# Design review: a minibinder against an Rhs protein

The starting design is a 64-residue minibinder whose five strands lie against a largely β-stranded Rhs protein, or one domain of it, from the Pseudomonas syringae group.

Target: MIRHSNALGLTCEYRWETIDGQPRVVEHQTSDGEHFHFRYDREARTTWVTDVLGRELEIHYNKDHRVTSSRDYSGDHYVIEIDDTGNMTGLTLPDGNQLTFEYDEFARLLKETDPLGRSIRYQYLNY

Starting design: MKRFTLFLQKSDDDYLYVTKFTLERDGDKYDLRLLKTKPSKKEGKIVSKSVVEKRGDKITITEN

Folding the sequences together gives this model.
């Protein structure tokens, strides 16, 4: 369960540019101090994301542009499962434990299940 | 505590779709944050804003 983040809310900004004919995020900032820069290597099928500390993480995708895995700042490897609509349905942690996620028809998160089988369900007032 | 962050993005002729996952792990506790935004494309450079509030189990996103 996620608690309130603050009374003023969190603002998020994205900046993007056209790269190889496609809009791609190049920068992301949040009001709580996160700042990310993105660079893209199509031959390696990898997106590199750099945080405020200069640490890099990797997001790997296949030939069909579907994300398949990620390597975090520590080098730890995550396996990512994406459904046909582009939503993450499974996340396998470096220790082999798995979280799963279910979505409504508007791609809003309905349910998350942790590796111990505990679930959080979400209900949206504006269905 | 360990944090995993993932960005998923795709686009069509009119919009760029961005989803950000943040998972924080502390032992056997898992705290997920998910943010979705769908700004319209603009000439050259695109800037978008979202305001995210969470109250209990309810998430409210306000887009500019």
């Amino acid at each position: 369960m996620i608690r309130h983040s603050n009374a003023l809310g969190l603002t998020c900004e994205y900046r993007w540019e056209t790269i190889d004919g496609q809009p791609r995020v190049v920068e992301h900032q949040t009001s709580d101090g996160e700042h990310f820069h993105f660079r893209y290597d199509r031959e390696a099928r990898t997106t590199w994301v750099t945080d405020v500390l200069g640490r890099e993480l990797e997001i790997h995708y296949n030939k069909d542009h579907r994300v398949t895995s990620s390597r975090d700042y520590s080098g730890d490897h995550y396996v990512i499962e994406i459904d046909d609509t582009g939503n993450m349905t499974g996340l396998t942690l470096p220790d082999g434990n798995q979280l799963t996620f279910e979505y409504d028809e508007f791609a809003r998160l309905l349910k998350e299940t942790d590796p111990l089988g505990r679930s959080i369900r979400y209900q949206y007032l504006n269905y | 505590m360990k944090r995993f962050t993932l960005f998923l993005q795709k686009s069509d002729d009119d919009y760029l779709y961005v989803t950000k996952f943040t998972l924080e792990r502390d032992g056997d506790k898992y705290d997920l944050r998910l943010l979705k935004t769908k700004p319209s494309k603009k000439e050259g450079k695109i800037v978008s804003k979202s305001v995210v509030e969470k109250r209990g189990d309810k998430i409210t996103i306000t887009e500019n």

On the first strand, binder F4, L6, F7 and L8 cover aromatic and aliphatic target residues including F36, I59, Y78 and I82. The middle strands reach target Y14, W16 and L99, while the fourth pairs its backbone with target C12 and Y14.

All structures here are computed, and every outcome is a prediction drawn from them rather than a measurement. Each mutant is compared with the parent, the best design so far, and substitutions always refer to the binder.

## 1. R25Y/K49V

R25Y/K49V is expected to hurt badly. In the parent, binder R25 forms a salt bridge with target D95, and binder K49 forms one with target E13. Both charges disappear, and the mutant has no reliable pose. This pair alone cannot show which substitution matters.

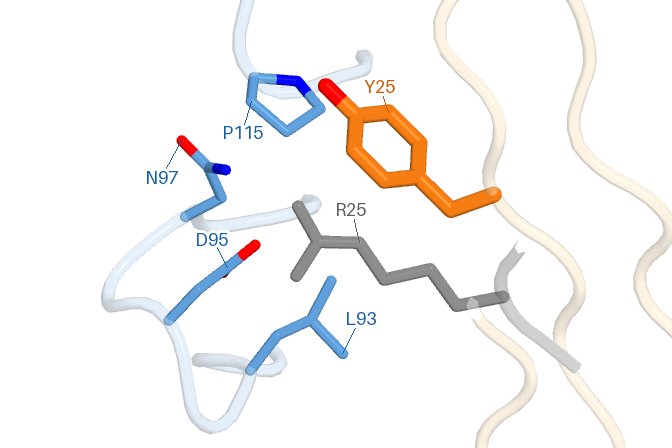
R25Y near target L93, D95, N97 and P115, with the old side chain gray, the new one orange and target residues blue. The close-ups each come from a single predicted structure, whose polar contacts are dashed; the text goes by what most predictions agree on, which may be fewer bonds.

## 2. K49V

On its own, K49V is expected to help greatly. The pose shifts, and position 49 leaves target E13 to rest against target H4 and N6. Binder F21 gains target F101, while binder F7 loses target Y14. Valine favors strands and may fit the shifted arrangement better than a long, flexible lysine. K49V is carried forward, and the result implicates R25Y in the previous mutant.

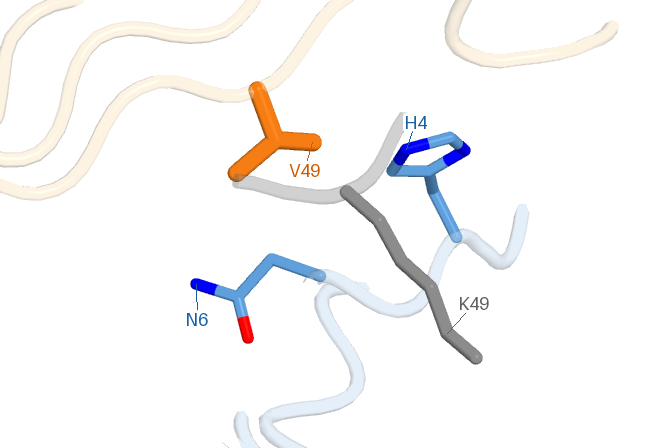
K49V beside target H4 and N6, with the old binder laid onto the new pose.

## 3. L8Q/D28N

L8Q/D28N is expected to hurt severely. Binder L8 sits against target V67 and I82, a nonpolar patch that offers glutamine little to bond with. Binder D28 pairs with target R118 through a salt bridge that asparagine cannot make. Either loss could explain why the pose becomes uncertain.

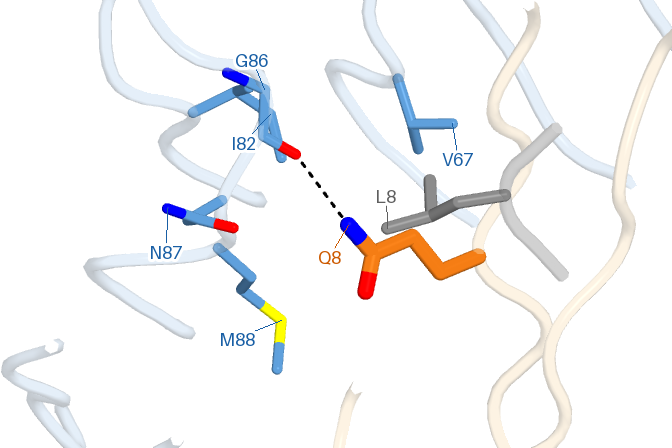
L8Q near target V67, I82 and M88.

## 4. Q9A/L16E

A large setback is predicted for Q9A/L16E. Binder Q9 hydrogen-bonds to target Y40 and the backbone of target V25, and binder L16 covers target W16 and P23. Both replacements merely graze that tryptophan. Alanine has no side-chain hydrogen bonds and glutamate suits nonpolar rings poorly, so both may contribute.

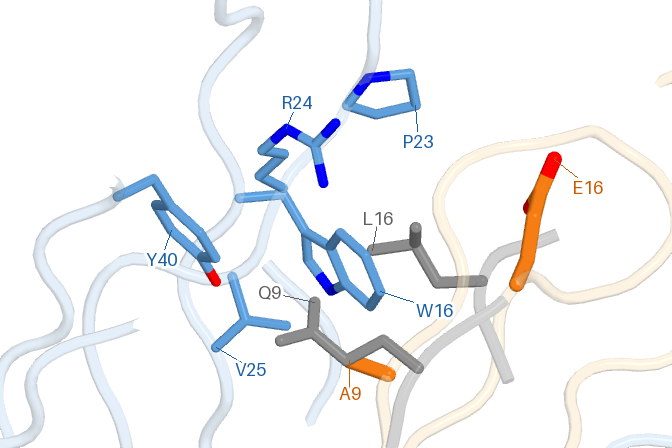
Q9A/L16E near target W16, P23, V25 and Y40.

## 5. F21I/N64R

F21I/N64R is expected to hurt considerably. Binder F21 lies against target M88 and F101, which a shorter isoleucine may struggle to span. Binder N64 only brushes target H4, S5 and N6. Without a dependable model of the complex, the roles of the lost ring and the added charge remain unresolved.

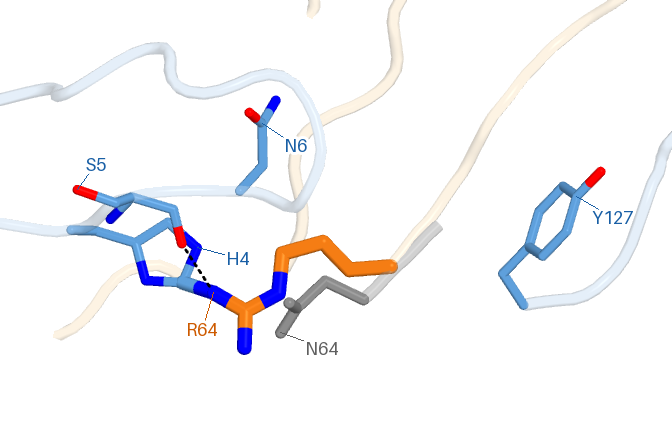
N64R near target H4, S5 and N6.

## 6. F4R

The single substitution F4R is expected to hurt badly. Binder F4 nests among target Y78, I80, M88 and L91, and with arginine no convincing pose emerges. The likely cost is putting a charge, which needs water or polar partners, into a hydrophobic site.

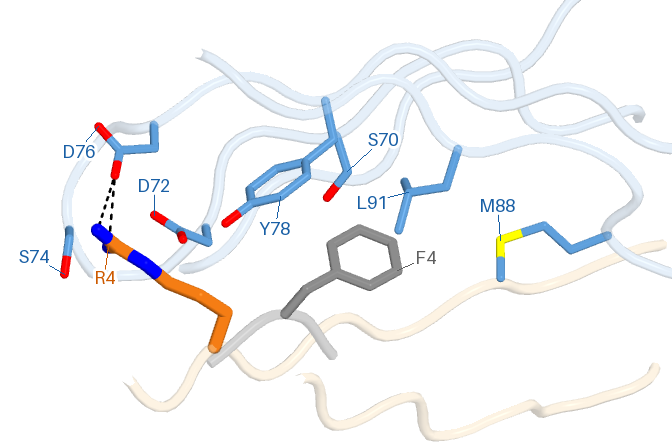
F4R near target Y78, M88 and L91.

## 7. I61F

I61F is expected to make little difference. Isoleucine and phenylalanine both lean on target Y124, so this site appears to accept either hydrophobic shape without rewarding the larger one. The parent stays.

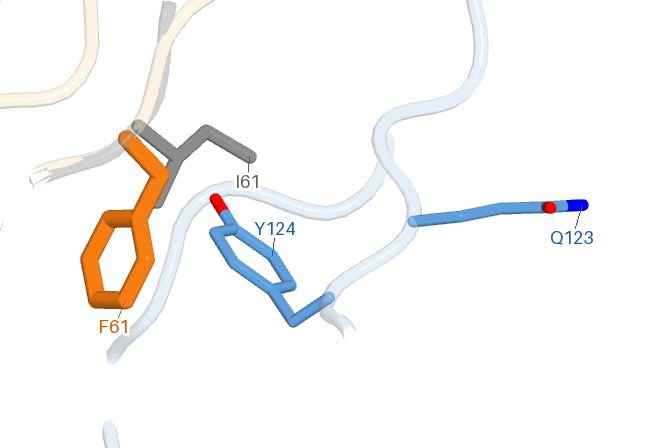
I61F beside target Q123 and Y124.

## 8. L32I

Predicted binding is essentially unchanged by L32I. Binder L32 touches target L109 and E112, and isoleucine keeps only the latter. The contact with target L109 seems dispensable here, but the substitution brings no gain and is not kept.

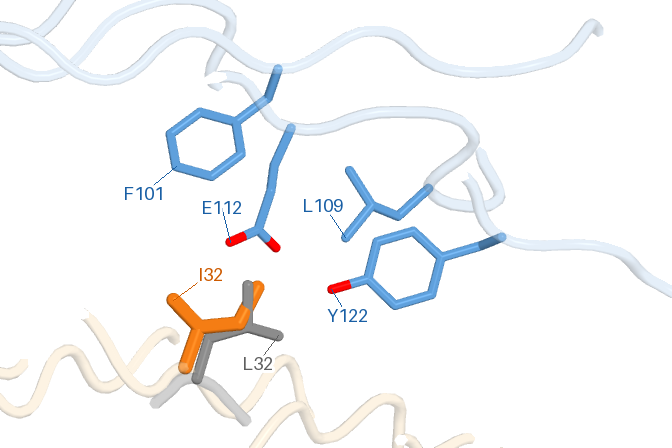
L32I near target F101, L109 and E112.

## 9. K54H/N64L

K54H/N64L is expected to hurt. Binder K54 forms a salt bridge with target E112 and lies along target I120. Histidine retains both neighbors but trades the bridge for a hydrogen bond. Binder L64 settles against target H4 and N6, while binder V52 loses target Y124. Weaker charge pairing is a plausible cause, though neither substitution is isolated.

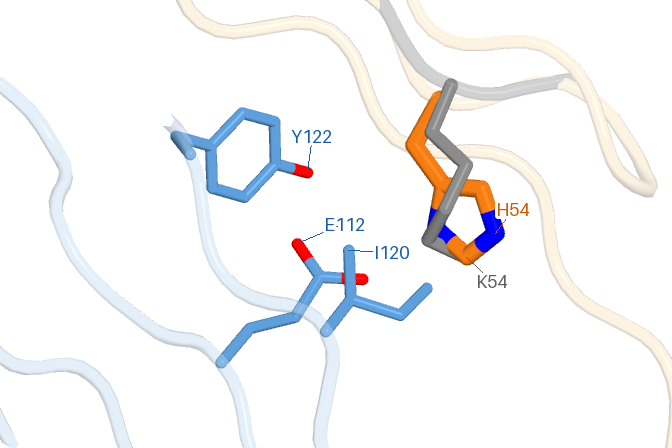
K54H near target E112, I120 and Y122.

## 10. V51L

V51L is expected to be roughly neutral. Valine skims target N6 and L10, and leucine skims target L8, so neither does much at the interface. Binder R3 loses its salt bridge to target E34 and binder K20 loses target H28, with no evident net cost. The parent is retained.

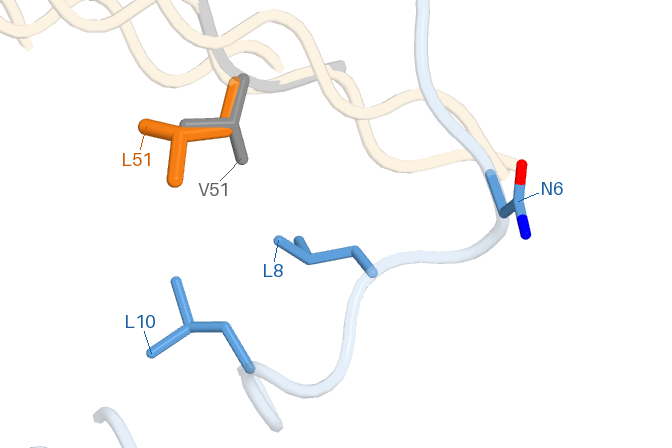
V51L near target N6, L8 and L10.

## 11. R33L

R33L is expected to hurt sharply. Binder R33 forms a salt bridge with target D32, which leucine cannot replace, and the mutant cannot be placed with confidence. The charge pair probably helps to position the third strand.

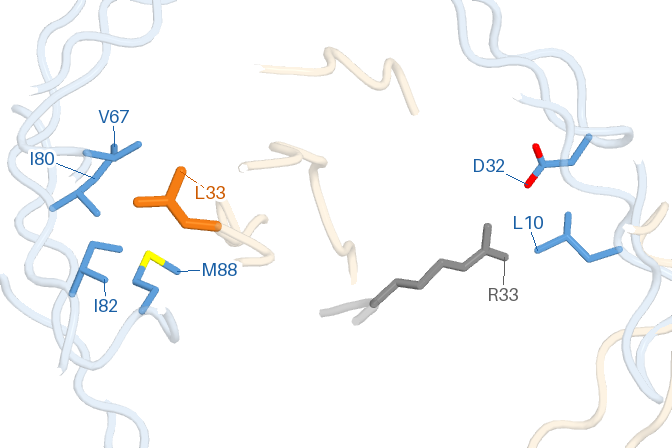
R33L near target L10 and D32, with the mutant laid onto the parent's pose.

## 12. K41F

A steep drop in predicted binding follows K41F. In its loop, binder K41 lies against target W16 and P23, whereas phenylalanine touches only the proline. The pose moves, breaking the salt bridge from binder R33 to target D32 and the contact between binder F21 and target F101. A rigid ring may fit here less readily than a flexible chain.

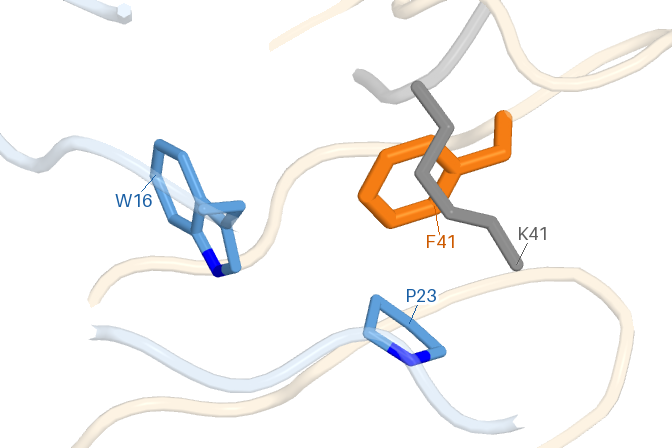
K41F beside target W16 and P23.

## 13. S40D/K54R

S40D/K54R is expected neither to help nor to hurt. Binder position 40 stays at the fringe of target W16. Binder R54 preserves the salt bridge to target E112 and the packing on target I120, and adds a hydrogen bond to target Y122. Either long, positive side chain seems to serve, and the parent stands.

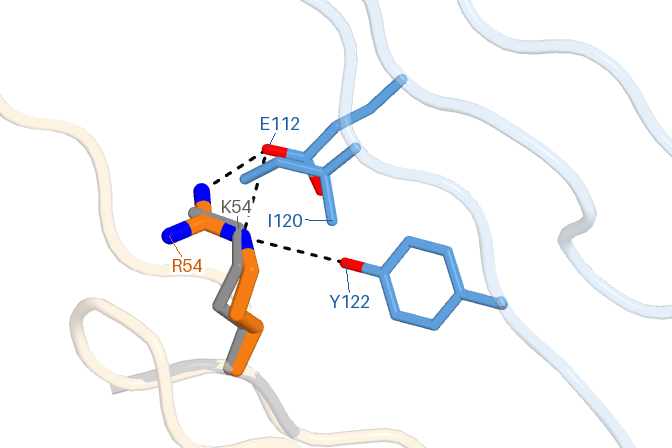
K54R near target E112, I120 and Y122.

## 14. L32I/E63I

L32I/E63I is expected to hurt substantially. Binder I32 again touches only target E112. Binder E63 has just glancing contact with target R108 and Y124, and isoleucine finds no lasting partner. The pose shifts, separating binder L16 from target P23 and binder V52 from target Y124. Since L32I alone is neutral, E63I or the combination is implicated, though such faint contacts do not explain why.

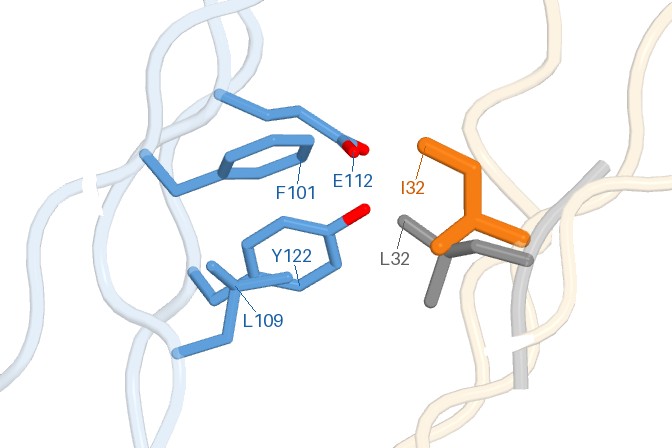
L32I near target F101, L109 and E112.

## 15. L23E/K54E

With L23E/K54E, the prediction is far worse. One glutamate replaces the leucine resting on target L99, and the other puts a negative charge where lysine pairs with target E112. No trustworthy pose results. Lost hydrophobic packing and charge repulsion are both reasonable explanations.

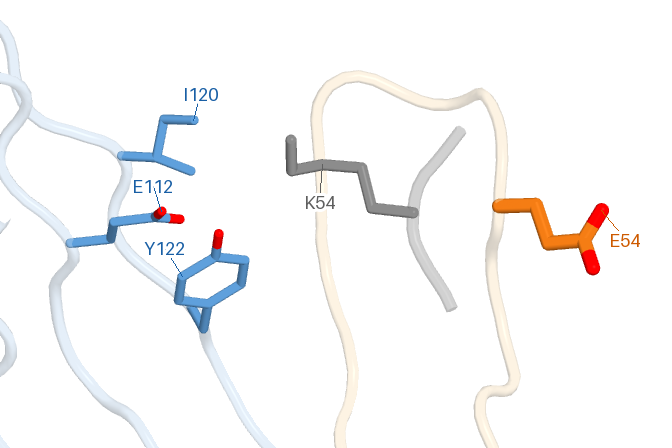
K54E near target E112, I120 and Y122.

## 16. D28E

D28E is expected to hurt badly, despite conserving the charge. Binder D28 holds target R118 through a backbone hydrogen bond and a salt bridge. An extra methylene may upset the loop's geometry, but the mutant's pose is too uncertain to confirm this.

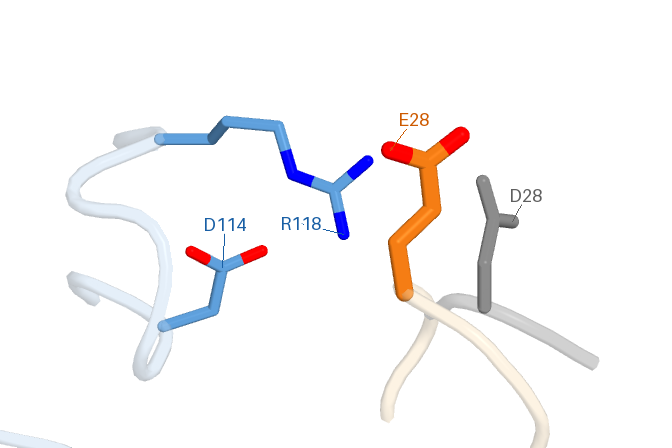
D28E near target D114 and R118, with the mutant laid onto the parent's pose.

## 17. V52W

V52W is also expected to hurt a great deal. Binder V52 tucks against target Y122 and Y124, and tryptophan leaves the complex without a well-defined arrangement. There is probably too little room for its much larger ring system.

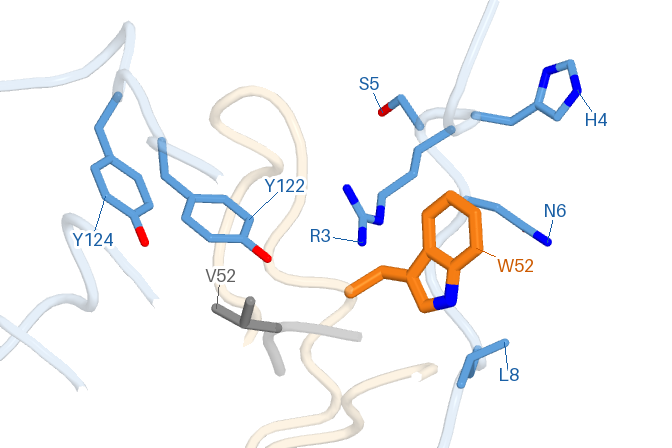
V52W near target H4, N6, Y122 and Y124.

## 18. K2R/V18F

The pair K2R/V18F is expected to hurt severely. Binder K2 hydrogen-bonds to target S74 and pairs with target D76, while binder V18 rests on target Y14. Arginine keeps the charge but changes its geometry, and phenylalanine may crowd the tyrosine. The pose is unreliable, and neither substitution can be singled out.

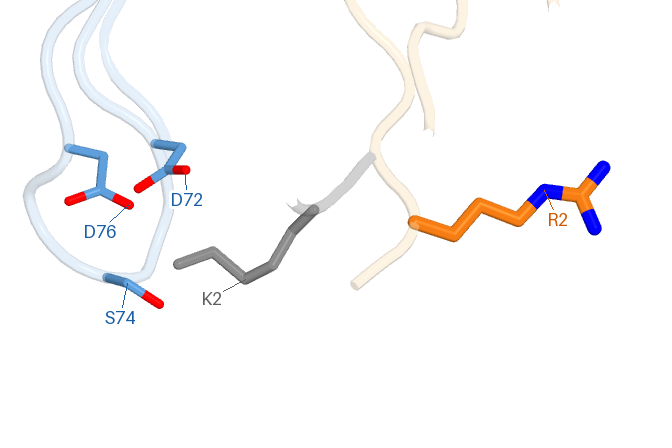
K2R near target D72, S74 and D76, with the mutant laid onto the parent's pose.

## 19. R25Y/P39Y

R25Y/P39Y is expected to help. In this parent, binder R25 has no persistent partner, whereas tyrosine packs against target Y78 and L93 and hydrogen-bonds to the former. Binder P39 touches target Y14 and W16, and its replacement reaches target I2 and W16. Binder V18 also gains target W16, while binder Y30 gives up target L93.

Both rings plausibly improve packing, but neither can claim the gain alone. The first mutant carries R25Y and K49V too, so the benefit appears to depend on P39Y being present. Both substitutions are carried forward.

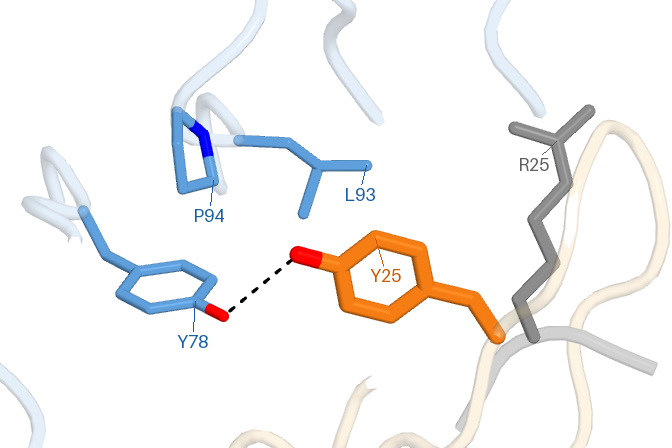
R25Y near target Y78, L93 and P94.

## The final design

The best design is R25Y/P39Y/K49V. It is predicted to bind far better than the starting design, and its interface is modelled with confidence.

Final design: MKRFTLFLQKSDDDYLYVTKFTLEYDGDKYDLRLLKTKYSKKEGKIVSVSVVEKRGDKITITEN

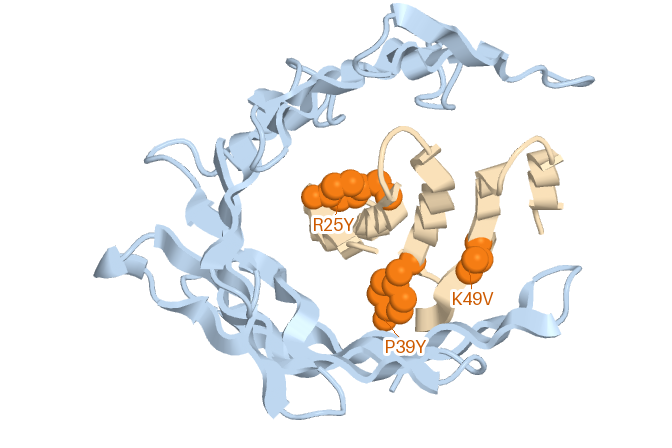
The whole final complex, with the target pale blue, the binder pale orange and the side chains that differ from the start as orange spheres.

## What this target wants from a binder

The predictions favor hydrophobic strands spread along the target. The clearest case is binder F4, against target Y78, I80, M88 and L91. Binder L6, F7, L8, L16, F21 and L23 extend this nonpolar surface, though they are either unvaried or changed only in pairs. Compact side chains are favored at binder V49, beside target H4 and N6, and at binder V52, beside target Y122 and Y124. Binder Y25 and Y39 are supported as a pair, facing target Y78 and W16 respectively.

The favored polar contacts are specific: binder D28 with target R118, binder R33 with target D32, and probably lysine or arginine at binder position 54 with target E112. Binder Q9 is worth keeping for its hydrogen bonds to target V25 and Y40.

The models argue against charges on nonpolar patches, bulky rings at binder positions 41 and 52, and lengthening binder D28. They also caution against treating binder E63 as free because it makes little contact. Binder positions 32, 51 and 61 tolerate the single hydrophobic swaps tried, with no predicted gain.